Lecture notes: a nanobody against a DUF1987 domain, one variant at a time

The target is a DUF1987 domain-containing protein from Betaproteobacteria; the sequence used here may be one domain of it. The binder is a nanobody. Every structure and every binding effect described below is computed, and none has been measured.

Target sequence: MNELNIIATNSTPMIRTDSTSGTLQLAGDSYPEHAFEFFAPLMAWVKQHLAQGDAPLRLELALLYLNTSSVRILMDILDQAEEAFQAGRDVSLTWRYDSDNERVAELAEEFREDCTFPFTIEACETR

Starting nanobody: QVQLQESGGGLVQAGGSLRLSCAASGRTSHIKTIGWFRQAPGKEREFVAAINWSGGSTKYVDSVKGRFTISRDNSKNTVYLEMNSLKPEDTAVYYCGALVLEIMSIDRPEQYAYWGQGTQVTVSS

Backbone model:
Amino acid sequence: MNELNIIATNSTPMIRTDSTSGTLQLAGDSYPEHAFEFFAPLMAWVKQHLAQGDAPLRLELALLYLNTSSVRILMDILDQAEEAFQAGRDVSLTWRYDSDNERVAELAEEFREDCTFPFTIEACETR
Amino acid sequence: QVQLQESGGGLVQAGGSLRLSCAASGRTSHIKTIGWFRQAPGKEREFVAAINWSGGSTKYVDSVKGRFTISRDNSKNTVYLEMNSLKPEDTAVYYCGALVLEIMSIDRPEQYAYWGQGTQVTVSS
């Protein structure tokens, strides 16, 4: 039940959670030196949220660059979300990207290929 | 998540042949490409060959073209590296790796998300 409110750095994303609404927000670049340690609280939150109650899981992503260890972490989170969705949980994901940075949309599309829950990739204008 | 297990290494005389295997298990639906890399003592891990998991397209480093062949058996989730006309310079630990995103470079070891433990290939003169 511990909510996360982690401020972004140049190399690590912002992380915010709200278990009441089921919202999980990740934004920014992710290339931590020790990804497992950095993401351990997030992984625990996801596991606990999906193990208790019926609240939805709403993933709100604005991730930019992901190093290989961060890709592995995100894939694990999405695997848990997919399992929950297949068991009937209300799951959705929105990945917002800057329309000037199509590489992020290509990245997000690759993650979407392995998911069957609603997964929206949405361009945002900087103006 | 994805586990990779190499096998088939050993000691062989120059001009000989070996066949390496890379068996994939776990969440193999995440795999986009299997690549073979090798690392000699004191050197960086270098690209040898790769095969796209779904389409079967291949790429080789120039020094092994015509001598090495990469292939896959989708029914067994296994990728093979057939190594012919082996030279002492091919001596190394051979690793297979899994690339899980299409947008990543197949010849950059730092972009591979999963690795096996390696299998030793020794080519004697």

Numbering runs sequentially along each chain as shown, not by an antibody scheme. The site on the target is mostly helical. It offers a greasy patch (Val71, Met75, Leu107, Phe111), many acids (Asp76, Asp79, Glu106, Glu110, Glu113, Asp114) and two basic residues, Arg72 and Arg103. Thr68 sits at one edge, beside the loop residue Leu66.

In the starting model, CDR1 of the nanobody faces the acids: its Arg27 pairs with target Asp79, its His30 lies against Met75 and Asp114 and hydrogen-bonds to Asp79, and its Lys32 pairs with Glu113. CDR3 covers the greasy patch with Val100, Leu101 and Ile103, while its Ala113 and Tyr114 rest on target Arg72. Each variant below is compared with the parent, meaning the best design so far.

1. The first variant carries p.Leu101Ser, in CDR3 of the starting design. The modelled interaction gets weaker. In the parent, Leu101 touches target Val71, Leu107, Glu110 and Phe111; the model places Ser101 without confidence, so its new contacts cannot be read. A likely reason is that serine, small and polar, fills a greasy pocket poorly. The starting design stays the parent.

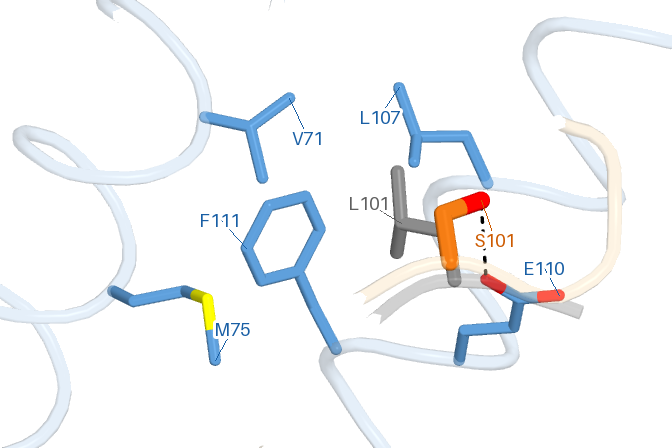
Close-up of p.Leu101Ser, with the old side chain in gray, the new one in orange and target residues Val71, Met75, Leu107, Glu110 and Phe111 in blue. Only one of the repeated predictions is pictured each time, with dashes for its possible hydrogen bonds; the discussion ignores those that don't recur across predictions.

2. Next come three CDR3 substitutions together, p.Leu101Val + p.Glu110Leu + p.Tyr114Leu. The variant is predicted to bind more weakly, and the parent is kept. Before the change, binder Leu101 fills the greasy patch, binder Glu110 makes a backbone hydrogen bond to target Thr68, and Tyr114 lies on Arg72. None of the three new residues has a reliable modelled position. Valine's smaller side chain may cover less of the patch, but the three changes cannot be separated.

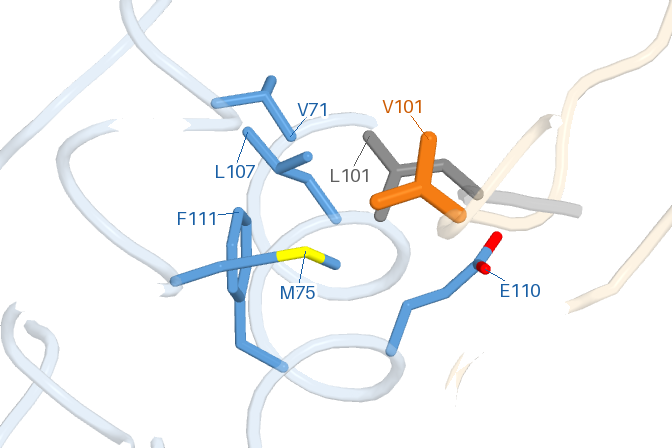
Close-up of p.Leu101Val, laid onto the earlier design's pose, near target Val71, Met75, Leu107, Glu110 and Phe111.

3. This variant joins one CDR1 change to three in CDR3: p.His30Arg + p.Met104Phe + p.Ile106Pro + p.Gln111Glu. It is predicted to be neutral, so none of the four is carried forward. Arg30 keeps its contact with Met75, trades a hydrogen bond to Asp79 for a salt bridge, and hydrogen-bonds to the backbone of Met75. Phe104 reaches Val71, where Met104 only grazed Leu66. Position 106 has no steady contact before or after, and position 111 stays at the fringe near Thr68. The contacts look somewhat richer, and they do not explain the flat result.

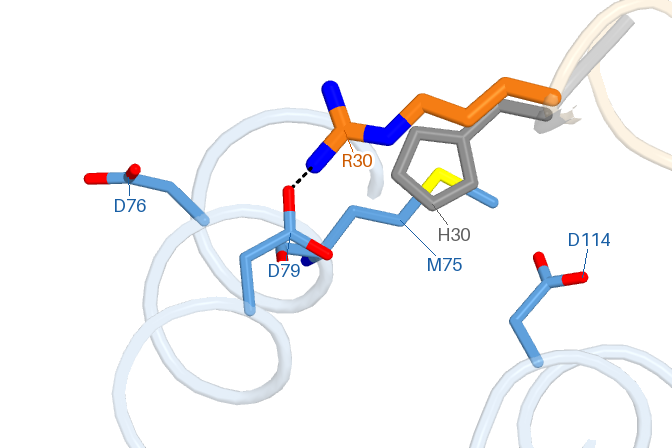
Close-up of p.His30Arg in the four-substitution variant, near target Met75, Asp76, Asp79 and Asp114.

4. Here p.His30Arg is tested alone on the same parent. Again the effect is predicted to be neutral, and the starting design remains the parent. The new contacts match those of the previous variant: a salt bridge with Asp79 and continued contact with Met75, while the touch on Asp114 is lost. Perhaps the gain in charge pairing is offset by what histidine already provided.

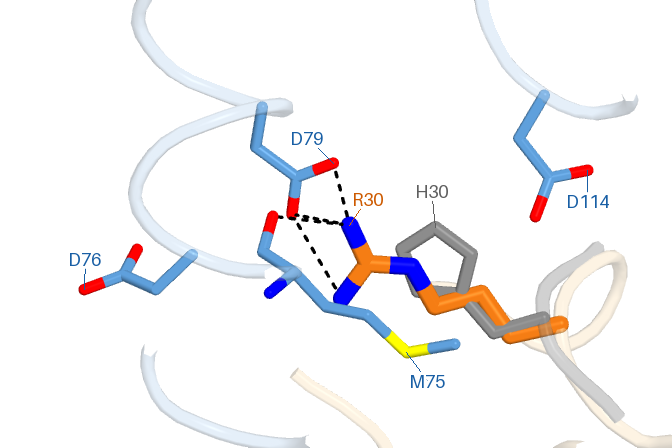
Close-up of p.His30Arg as a single substitution, near target Met75, Asp76, Asp79 and Asp114.

5. Four substitutions arrive together: p.Arg27Lys in CDR1, with p.Met104Phe + p.Glu110Asp + p.Gln111Ser in CDR3. The combination is predicted to be beneficial, and all four are carried into the new parent. Lys27 holds Asp79 less closely than Arg27 did, and binder Asp110 loses the backbone hydrogen bond to Thr68. Against that, Phe104 now rests on Thr68 and Val71, and Ile103 gains contact with target Glu110. The broad aromatic ring of Phe104 may help cover this edge, though no single change can be given the credit.

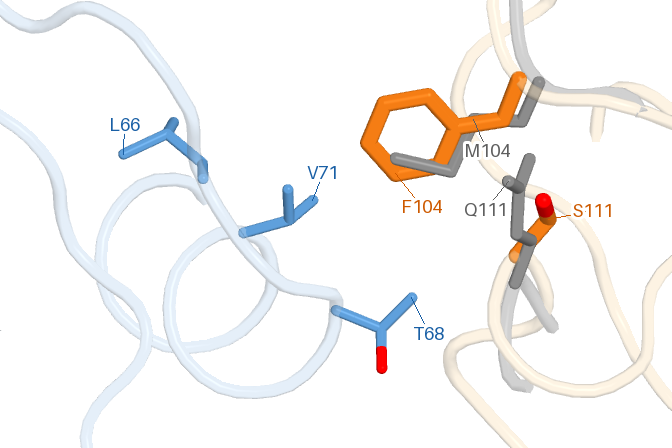
Close-up of p.Met104Phe and p.Gln111Ser near target Leu66, Thr68 and Val71.

6. On the new parent, CDR3 receives p.Asp110Leu + p.Ser111Gln + p.Tyr114Ile. The set is predicted to be strongly deleterious, and the parent is unchanged. Binder Asp110 and Ser111 had only slight contact with Thr68, whereas Tyr114 lay on Arg72; all three replacements lack a dependable position. Losing the aromatic ring beside Arg72 is a plausible contributor, but the variant does not isolate it.

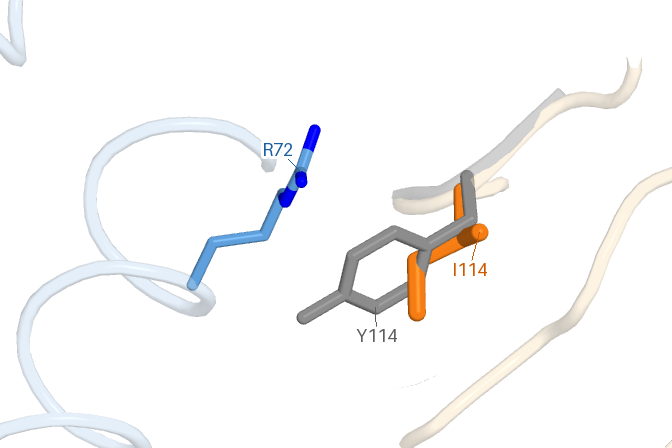
Close-up of p.Tyr114Ile near target Arg72.

7. A single substitution follows, p.Ala113Leu, near the end of CDR3. The modelled interaction gets much weaker, and alanine is retained. Ala113 sits against target Arg72 and makes a backbone hydrogen bond to it; Leu113 cannot be placed with confidence. Since the change mainly adds bulk, the likely inference is that there is little spare room here.

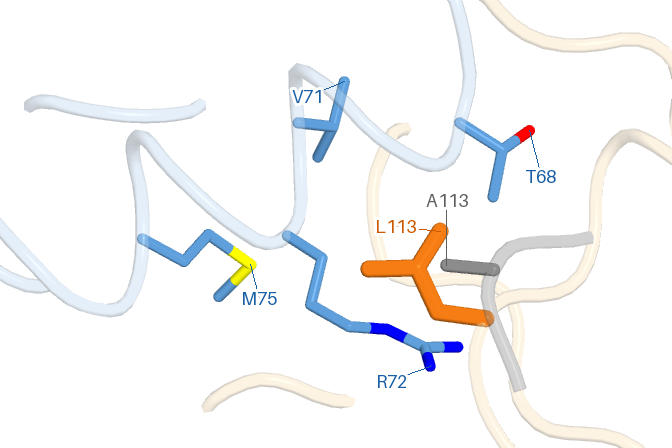
Close-up of p.Ala113Leu near target Thr68, Val71, Arg72 and Met75.

8. This variant combines p.His30Lys in CDR1 with p.Ser111His + p.Ala113Gln in CDR3. It is expected to hurt binding badly, and the parent stands. His30 had touched Met75 and hydrogen-bonded to Asp79, Ser111 had grazed Thr68, and Ala113 had held Arg72; the model is unsure of all three new side chains. The larger residue at 113 may again be crowded, although the other two changes could share the blame.

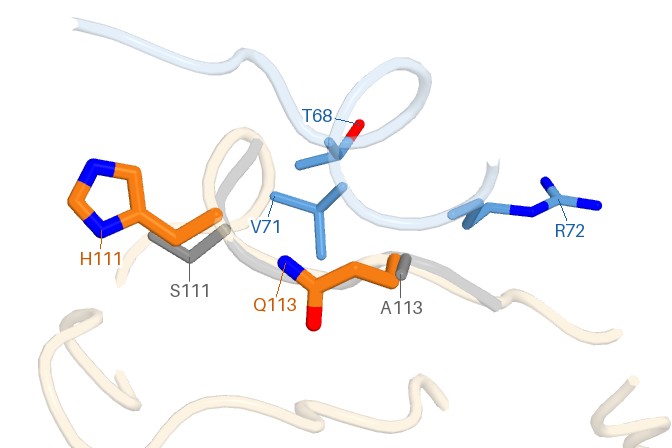
Close-up of p.Ala113Gln and p.Ser111His near target Thr68, Val71 and Arg72.

9. Three more CDR3 positions change at once: p.Ile103Asp + p.Tyr112His + p.Tyr114Val. The variant is predicted to bind far more weakly, and nothing is carried forward. In the parent, Ile103 lies against Glu106, Leu107 and Glu110 of the target, with backbone hydrogen bonds to Arg103 and Glu110. Tyr112 is peripheral, near Thr68, and Tyr114 covers Arg72. No replacement has a trustworthy pose. Exchanging greasy isoleucine for charged aspartate probably costs hydrophobic contact, but the loss of Tyr114 is mixed in.

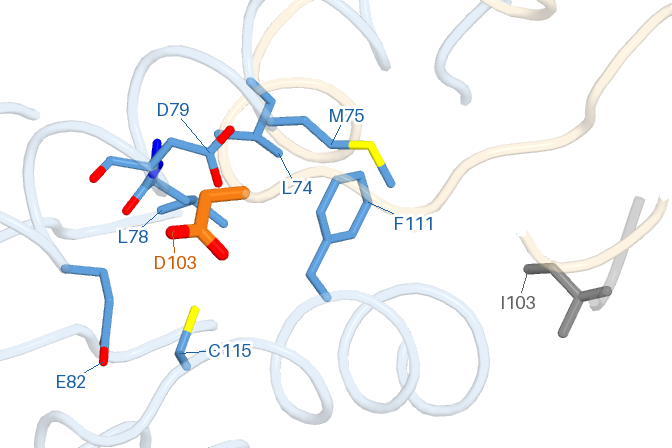
Close-up of p.Ile103Asp, laid onto the earlier design's pose, near target Leu74, Met75, Leu78, Asp79, Glu82, Phe111 and Cys115.

10. Now p.Glu102Arg is made alone in CDR3. It is predicted to bind more tightly, and Arg102 enters the parent. Binder Glu102 had sat close to target Glu110, like charge against like. Arg102 keeps the backbone hydrogen bond to Glu110 and adds a salt bridge with Glu113. Replacing a negative charge with a positive one on an acidic surface is the natural explanation, and here the effect belongs to one substitution.

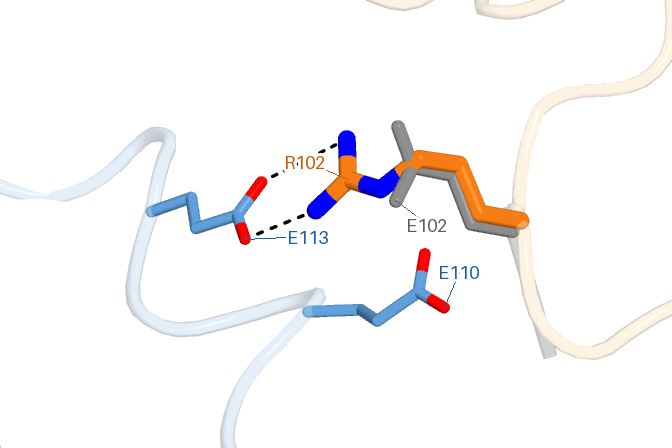
Close-up of p.Glu102Arg near target Glu110 and Glu113.

11. The histidine in CDR1 changes once more, alongside two CDR3 tyrosines: p.His30Arg + p.Tyr112Phe + p.Tyr114Phe. Together they are predicted to be beneficial, and all three join the parent. Arg30 keeps Met75 and now forms salt bridges with both Asp79 and Asp114. Phe114 stays on Arg72, and Phe112 remains peripheral near Thr68. Elsewhere, Lys27 pairs with Asp79, Ile103 touches Arg103, and Ala113 reaches Thr68. The added charge pairing may contribute, but the shares of the three are unknown.

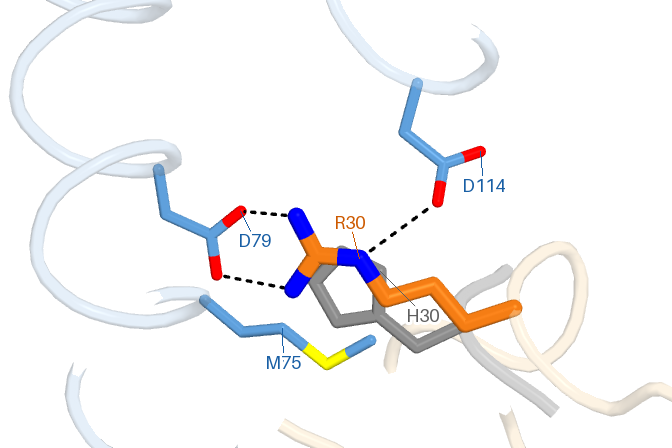
Close-up of p.His30Arg near target Met75, Asp79 and Asp114.

12. Four neighbouring or nearby CDR3 residues are replaced: p.Leu101Ile + p.Arg102His + p.Ile103Val + p.Phe112Asp. The modelled interaction gets much weaker, and the parent is kept. It had Leu101 on Val71, Glu110 and Phe111, Arg102 paired with Glu113, and Ile103 against Arg103. All four new residues are poorly defined in the model. Histidine is usually less positively charged than arginine, so weaker pairing with the acids is one possible cause among several.

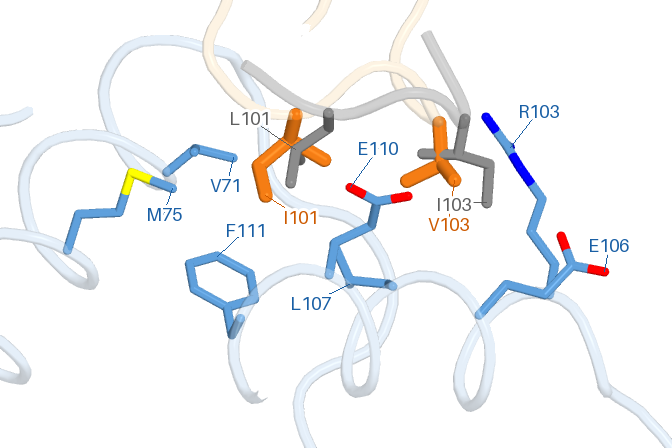
Close-up of p.Leu101Ile and p.Ile103Val near target Val71, Met75, Arg103, Glu106, Leu107, Glu110 and Phe111.

13. In CDR1, p.Lys32Trp is tested alone. It is predicted to be severely deleterious, and lysine stays. Lys32 forms a salt bridge with Glu113; Trp32 makes only glancing contact with Glu110 and Glu113. Tryptophan is large but uncharged, so it cannot replace the lost charge pairing.

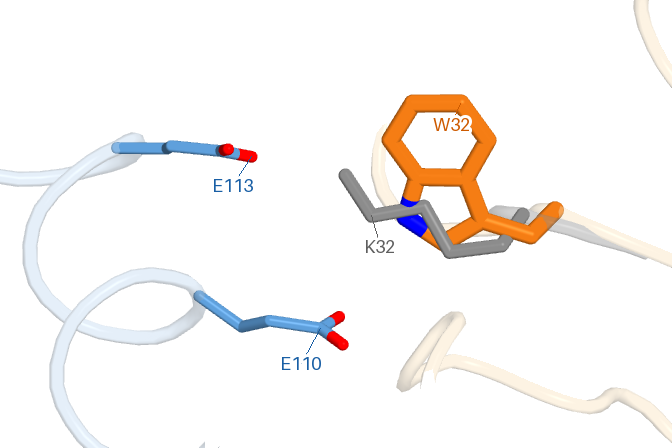
Close-up of p.Lys32Trp near target Glu110 and Glu113.

14. This variant brings together p.Arg30Ile in CDR1 and p.Ile103Arg + p.Ala113Tyr in CDR3. A large loss of binding is predicted, and the parent does not change. Arg30 had paired with Asp79 and Asp114, Ile103 had touched Arg103, and Ala113 had rested on Thr68 and Arg72. The new side chains have no settled positions. Isoleucine cannot form the salt bridges Arg30 made, which may account for part of the loss.

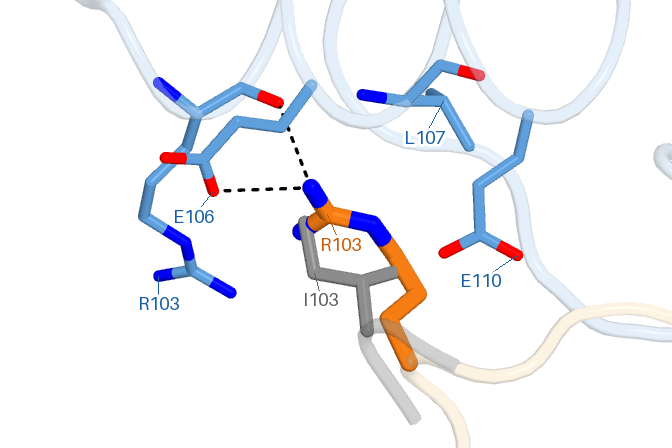
Close-up of p.Ile103Arg near target Arg103, Glu106, Leu107 and Glu110.

15. Finally, p.Ala113Asn is made by itself. It too is expected to hurt greatly, and Ala113 is kept. Alanine touches Thr68 and Arg72, whereas Asn113 has no confident placement. Asparagine is polar as well as larger, and the extra size is the feature it shares with the other replacements tried here.

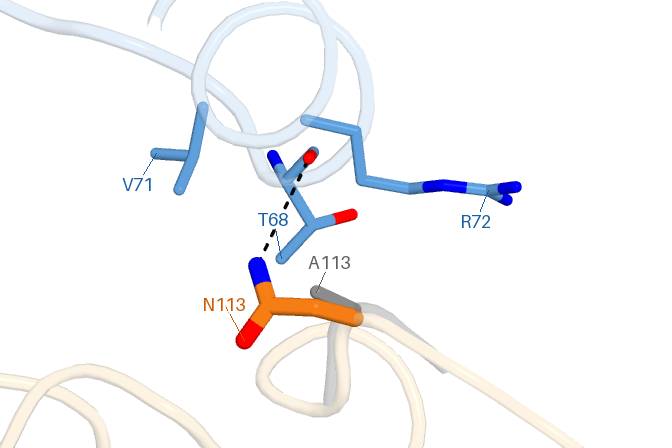
Close-up of p.Ala113Asn near target Thr68, Val71 and Arg72.

The overall best is therefore the parent formed in paragraph 11. It differs from the starting design by p.Arg27Lys + p.His30Arg + p.Glu102Arg + p.Met104Phe + p.Glu110Asp + p.Gln111Ser + p.Tyr112Phe + p.Tyr114Phe. It is predicted to bind much more tightly than the start, with moderate confidence in the modelled interface.

Final nanobody: QVQLQESGGGLVQAGGSLRLSCAASGKTSRIKTIGWFRQAPGKEREFVAAINWSGGSTKYVDSVKGRFTISRDNSKNTVYLEMNSLKPEDTAVYYCGALVLRIFSIDRPDSFAFWGQGTQVTVSS

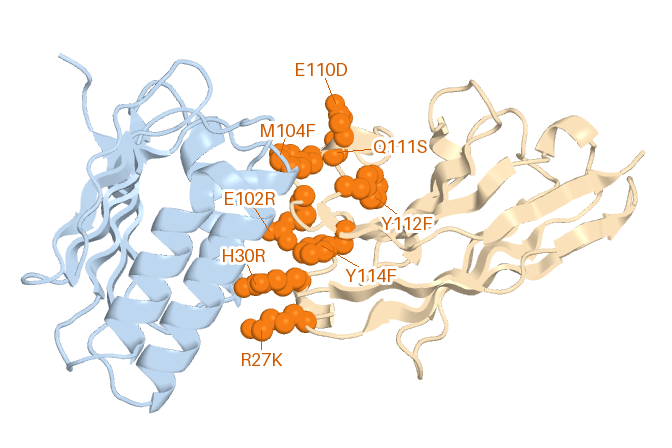
The whole final complex, with the target in pale blue, the binder in pale orange and the side chains that differ from the start as orange spheres.

What does this target want from a binder? The predictions favor positive charge facing its acids. Lys32, opposite Glu113, and Arg102, near Glu110 and Glu113, have the clearest support, since each was tested alone. Arginine at 30 suits Asp79 and Asp114 on paper, yet alone it was neutral in the starting design, so its value may depend on context.

The greasy patch favors leucine at 101: serine alone was worse, and valine and isoleucine appeared only in losing combinations. Isoleucine at 103 is also best kept, though aspartate, valine and arginine were never tested there alone. Phenylalanine at 104 appears in one neutral and one favorable combination, so it is promising but unproven.

Beside Arg72, position 114 seems to want an aromatic ring. Tyrosine and phenylalanine both occur in favored designs, while leucine, isoleucine and valine occur only in weaker ones, always with other changes. Position 113 wants to stay small: leucine and asparagine each failed alone, and glutamine and tyrosine failed in company. The things to avoid, then, are bulk at 113, negative charge at 102 and the loss of positive charge at 32.